# Tuning a nanobody against a Listeriaceae DUF1877 protein

The surface this nanobody covers runs from the target's N-terminus across several strands and loops to the helices beside them, mixing hydrophobic side chains, acidic groups and exposed backbone. The target is a DUF1877 family protein from Listeriaceae, possibly just one domain of it.

Target sequence: MGLHGYYYYIDEPGMREIKAGDESVFTLPMLLSLDEYWEIIHYIFCGKTKNGKTPWGYIVPLKIENEIRDSLATVYFIYPEQVRMAKDALFSITEEEFVATYSFKELKKAGLYGINWRTKKDKLEKELRINFQALRTFFNKVAQSDDCIIFYVV

Starting nanobody: QVQLVESGGGLVQAGGSLRLSCAASGATFIILMTTWFRQAPGKEREFVAAVFSASGVTTYLPSVKGRFTISRDNAKNTVYLQMSSLKPEDTAVYYCGGEIRRPPDSRFPELYWGQGTQVTVSS

Predicted starting complex, target first:
Amino acid sequence: MGLHGYYYYIDEPGMREIKAGDESVFTLPMLLSLDEYWEIIHYIFCGKTKNGKTPWGYIVPLKIENEIRDSLATVYFIYPEQVRMAKDALFSITEEEFVATYSFKELKKAGLYGINWRTKKDKLEKELRINFQALRTFFNKVAQSDDCIIFYVV
Amino acid sequence: QVQLVESGGGLVQAGGSLRLSCAASGATFIILMTTWFRQAPGKEREFVAAVFSASGVTTYLPSVKGRFTISRDNAKNTVYLQMSSLKPEDTAVYYCGGEIRRPPDSRFPELYWGQGTQVTVSS
């Protein structure tokens, strides 16, 4: 069974409809997929699997304060000011600095979702580089407006 | 290019059953999620059901839950919507939508639509 992390963005009125239950997040067009690498990326930025410190914890926003309960999946939201903070954090480091932040040995030892004994170092690094650049592109786009981000794992 | 083609629509009596198919074809792609929507004349397009490819998780519009089943045949790149206990209010054009990425290493899926298939449920 594979759990993937997905992103959508929406204006504040649309976010209120989602939070009120008047609109399902799962009917919205998907705009970014991290595949199975969502927990790994949160860990790389934050040193822990959930509730990472601001601003880094807003990039893959596995923060309890941003959680919306849903019967199908765990759904997270971040407000425009938090989106801008995450974008600035993403742009404060290069791709090379990002991959230098972790070691493959550490990641395998940490018990993270998306890593097991079959995981190959070079493939994992390639996927993380792709996801890092995709995150920068996505957050930069959304941060130019007053939109919210929705993130969910399913 | 990726194409989604629906089939299986038709005319059926209330209480009857139909199975819709959504077949995906084309160059190398990855389907992340397949969704069925429906649209009756003069109404907005309505979500019906979805299946996430990686997890196999399904979700349904409340009014069809227990009557409709979405399923996937990975070998055929085909998603089905089994509809039972059909009602006149289920009459609509049914569209499949796919959240599909191409090339496979893209992280930005695009939404693809089929042309639709008519379902008419008579009293």

Nothing here is measured: all structures and binding effects are computational predictions. Residues are numbered sequentially along each chain, without an antibody numbering scheme. Each trial swaps binder residues in the working design, the best so far, and is compared with it.

## 1. T58K

Swapped into the starting design, T58K leaves predicted binding about the same. In CDR2, threonine and lysine alike only graze target L72, so the new charge seems to find no partner. Binder E99 slips off target P29 at no evident cost. The swap is not kept.

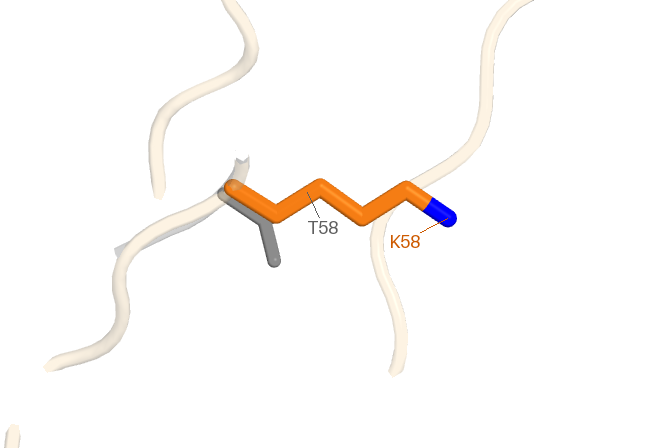
Close-up of T58K, with no target residue near enough to draw; close-ups show old side chains in gray, new ones in orange and target residues in blue. Dashes in these pictures mark polar contacts in a single prediction; the text follows the consensus of the predictions, so the two can differ.

## 2. R101K

In the calculations, R101K appears to boost binding. Both residues form a salt bridge from CDR3 to target D35, while binder P109 loses its contact with target L31. The slimmer lysine may fit more easily, but the contacts do not explain the gain. R101K enters the working design.

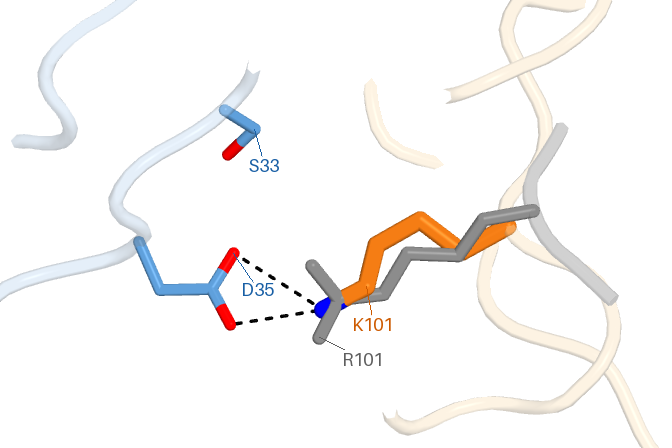
R101K beside target S33 and D35.

## 3. S55L

When S55L is applied, predicted binding weakens sharply. In CDR2, S55 and its neighbor A54 both make backbone hydrogen bonds with target G2. With leucine, both bonds vanish, and the pair rests against target L3 and M1 instead. Binder A54 also leaves target H4, and binder F52 leaves target Y6. The larger side chain probably disturbs the close backbone pairing. S55 stays.

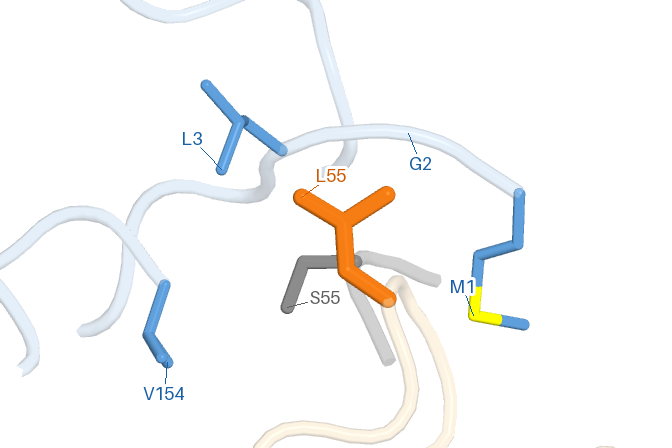
S55L with target M1, G2, L3 and V154.

## 4. P109K

The predicted effect of P109K on binding is strongly detrimental. The CDR3 proline lies against target M30 and L32, whereas the lysine variant cannot be placed on the target with confidence. A long, charged side chain plausibly suits this hydrophobic patch poorly, though there are no reliable new contacts to inspect. The swap is dropped.

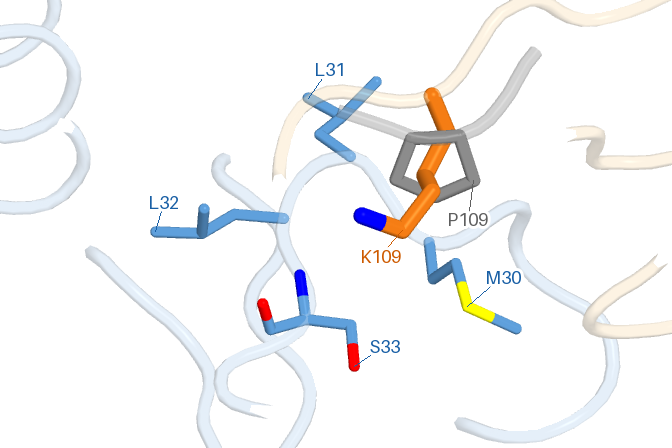
P109K with the target stretch from M30 to S33.

## 5. P109V

The prediction for P109V is essentially neutral. Valine keeps proline's contacts with target M30 and L32, and adds packing and a backbone hydrogen bond with target L31. Unlike proline, it has a backbone NH to donate. Losing the ring's rigidity may offset that benefit. The working design keeps P109.

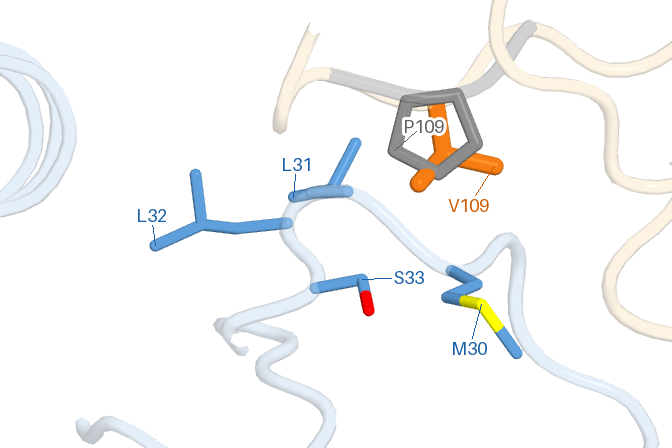
P109V with target M30, L31, L32 and S33.

## 6. S106N/P109V

Swapped into the working design, S106N/P109V impairs predicted binding. V109 makes the same contacts as in trial 5, and binder E99 loses target P29. Neither serine nor asparagine at CDR3 position 106 touches the target steadily. Since P109V alone is neutral, S106N is the likely cause, at least in this pairing, but the contacts do not show why. Neither swap is kept.

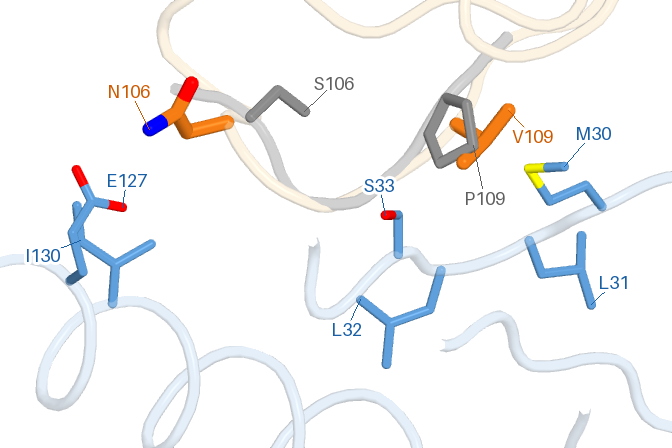
S106N/P109V with target M30 to S33, E127 and I130.

## 7. V57W/R107F

In the models, V57W/R107F appears to compromise binding severely. In CDR2, tryptophan keeps valine's contacts with target L72 and V154 and adds F26 and A73.

In CDR3, R107 forms salt bridges with target D35 and E127, a hydrogen bond with N131 and a backbone bond with S33. Phenylalanine retains only packing on I130. Losing this polar network is the likeliest cause, although neither swap is tested alone. Both are discarded.

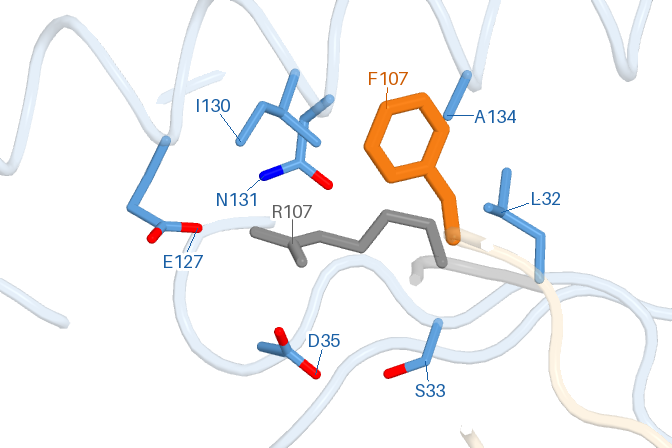
R107F with target S33, D35, E127, I130 and N131.

## 8. T59V/F108L

With T59V/F108L applied, binding is expected to weaken. In CDR2, valine keeps threonine's contact with target L72 and adds F26. In CDR3, F108 reaches from target L32 to helix residues A134 and T137, while leucine only brushes L31 and L32. The smaller side chain may underfill the space between strand and helix, but the two swaps cannot be separated. The working design is unchanged.

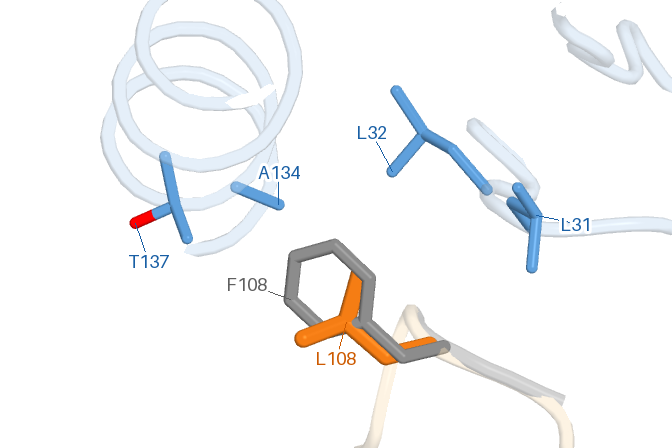
F108L with target L31, L32, A134 and T137.

## 9. M33K

The computed effect of M33K on binding is favorable. In CDR1, lysine preserves methionine's packing on target M30 and adds a hydrogen bond to the backbone of target F26. Its carbon chain can stand in for methionine while its amine reaches a carbonyl, which apparently outweighs the lost contact between binder L32 and target Y6. M33K is carried forward.

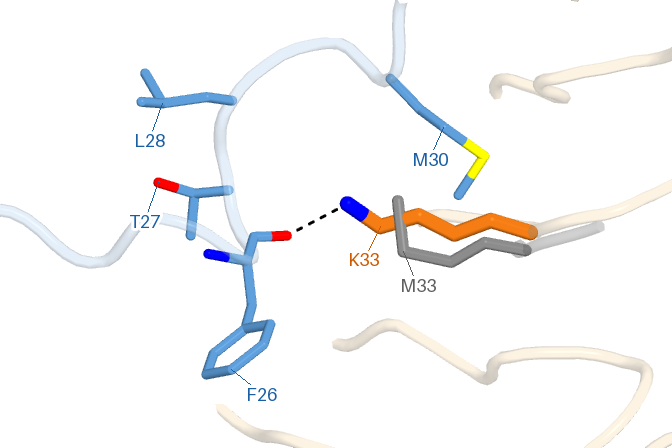
M33K with target F26, T27, L28 and M30.

## 10. F52L

The prediction for F52L is unfavorable. This CDR2 phenylalanine sits among target Y6, F26, M30, Y152 and V154, and leucine reaches only F26 and V154. Binder S55 also loses its backbone bond with target G2. A broad, flat ring seems to fill this aromatic-rich site better, so F52 stays.

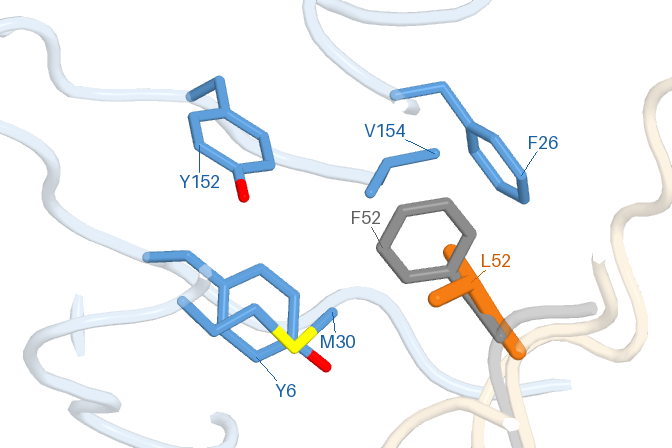
F52L among target Y6, F26, M30, Y152 and V154.

## 11. E99D/P109V

Swapped into the working design, E99D/P109V boosts predicted binding. In CDR3, the shorter aspartate keeps glutamate's packing and hydrogen bond to the backbone of target M30. Proline here touches only M30, while valine adds target L31 and L32 and the backbone bond with L31. Binder L32 regains target Y6.

P109V is neutral in trial 5, before M33K, and E99D is never tried alone, so the credit belongs to the pair. Both are carried forward.

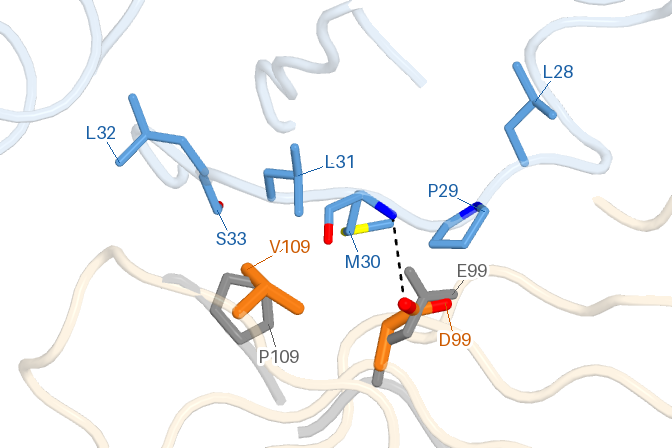
E99D/P109V along the target stretch from L28 to S33.

## 12. K101W

In the calculations, K101W appears to compromise binding heavily. Tryptophan touches target H4, S33 and D35 but cannot replace lysine's salt bridge with D35. CDR2 suffers too: binder A54 loses target H4 and its backbone bond with G2, and binder F52 loses target Y6. Both the missing charge and the added bulk may contribute. K101 stays.

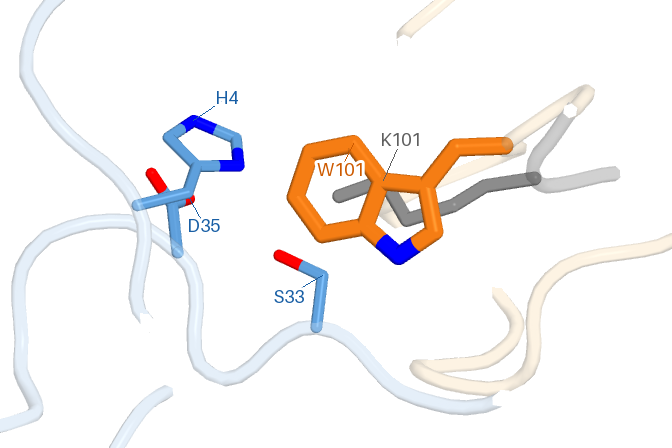
K101W with target H4, S33 and D35.

## 13. F52M

When F52M is applied, binding is expected to weaken. Methionine preserves more of phenylalanine's contacts than leucine does, holding target Y6, F26, M30 and V154. Yet it too misses target Y152, and binder S55 again loses its bond with target G2. These shared losses suggest that the ring both fills the site and steadies CDR2. The swap is dropped.

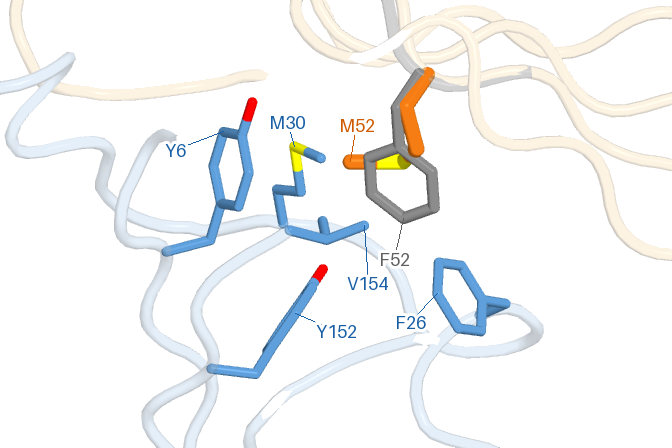
F52M among target Y6, F26, M30, Y152 and V154.

## 14. L111F

The modelled effect of L111F on binding is neutral. The CDR3 leucine rests on target P29, while phenylalanine makes no lasting contact, and binder L32 loses target Y6. These contacts seem to contribute little. The working design keeps L111.

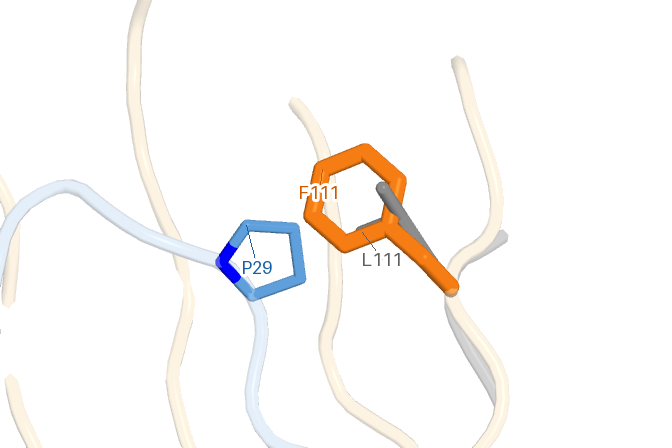
L111F near target P29.

## 15. S55L

The prediction for S55L, now in a design that also carries M33K/E99D/P109V, is strongly unfavorable. Serine packs on target V154 and bonds with the backbone of G2, whereas leucine merely rests against G2 and L3. As in trial 3, binder A54 loses its bond with target G2 and binder F52 leaves target Y6. The repeat supports the idea that this spot needs a small residue. S55 stays.

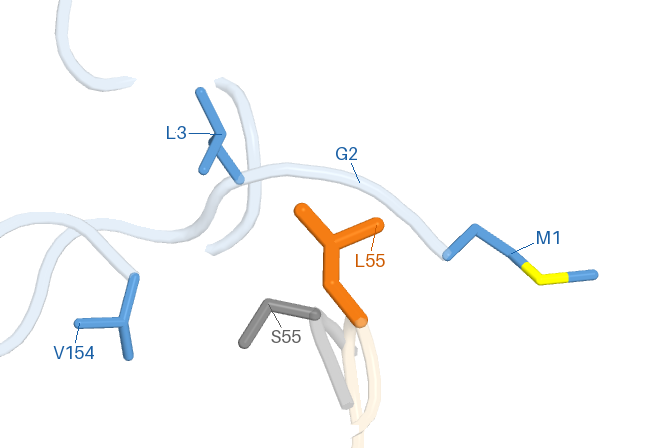
S55L with target M1, G2, L3 and V154.

## The final design

The best design overall carries M33K/E99D/R101K/P109V. It is predicted to bind far better than the start, with a confidently modelled interface in which binder K33 hydrogen-bonds to the backbone of both target F26 and L28.

Final sequence: QVQLVESGGGLVQAGGSLRLSCAASGATFIILKTTWFRQAPGKEREFVAAVFSASGVTTYLPSVKGRFTISRDNAKNTVYLQMSSLKPEDTAVYYCGGDIKRPPDSRFVELYWGQGTQVTVSS

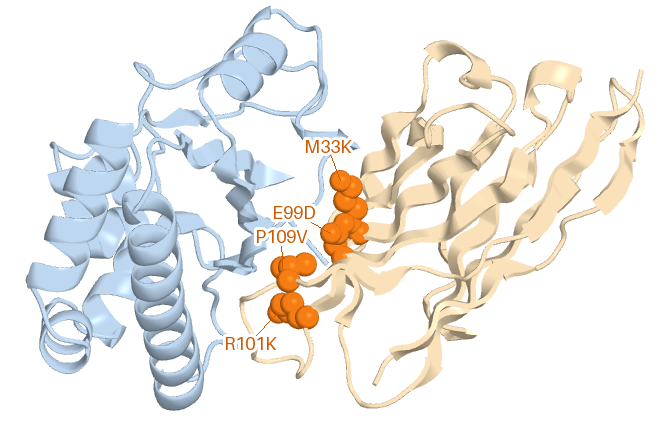
The final complex, with the target in pale blue, the binder in pale orange and side chains that differ from the start as orange spheres.

## What this target wants

In CDR1 and CDR2, the predictions favor lysine at binder 33 to reach the backbone around target F26, and phenylalanine at 52 to fill the site lined by target Y6 and Y152. They also favor a small residue at 55, preserving the backbone pairing with target G2.

In CDR3, they favor a positive charge at 101 facing target D35, with lysine ahead of arginine. A compact nonpolar residue suits 109, best as valine together with aspartate at 99, along the target's M30 to L32 stretch. On evidence from paired swaps only, R107 is worth keeping for target D35, E127 and N131, and F108 for the gap between strand and helix.

The predictions argue against added bulk at 55, tryptophan at 101, lysine at 109, leucine or methionine at 52, and probably asparagine at 106. Positions 58 and 111 tolerate the swaps tried, without gain.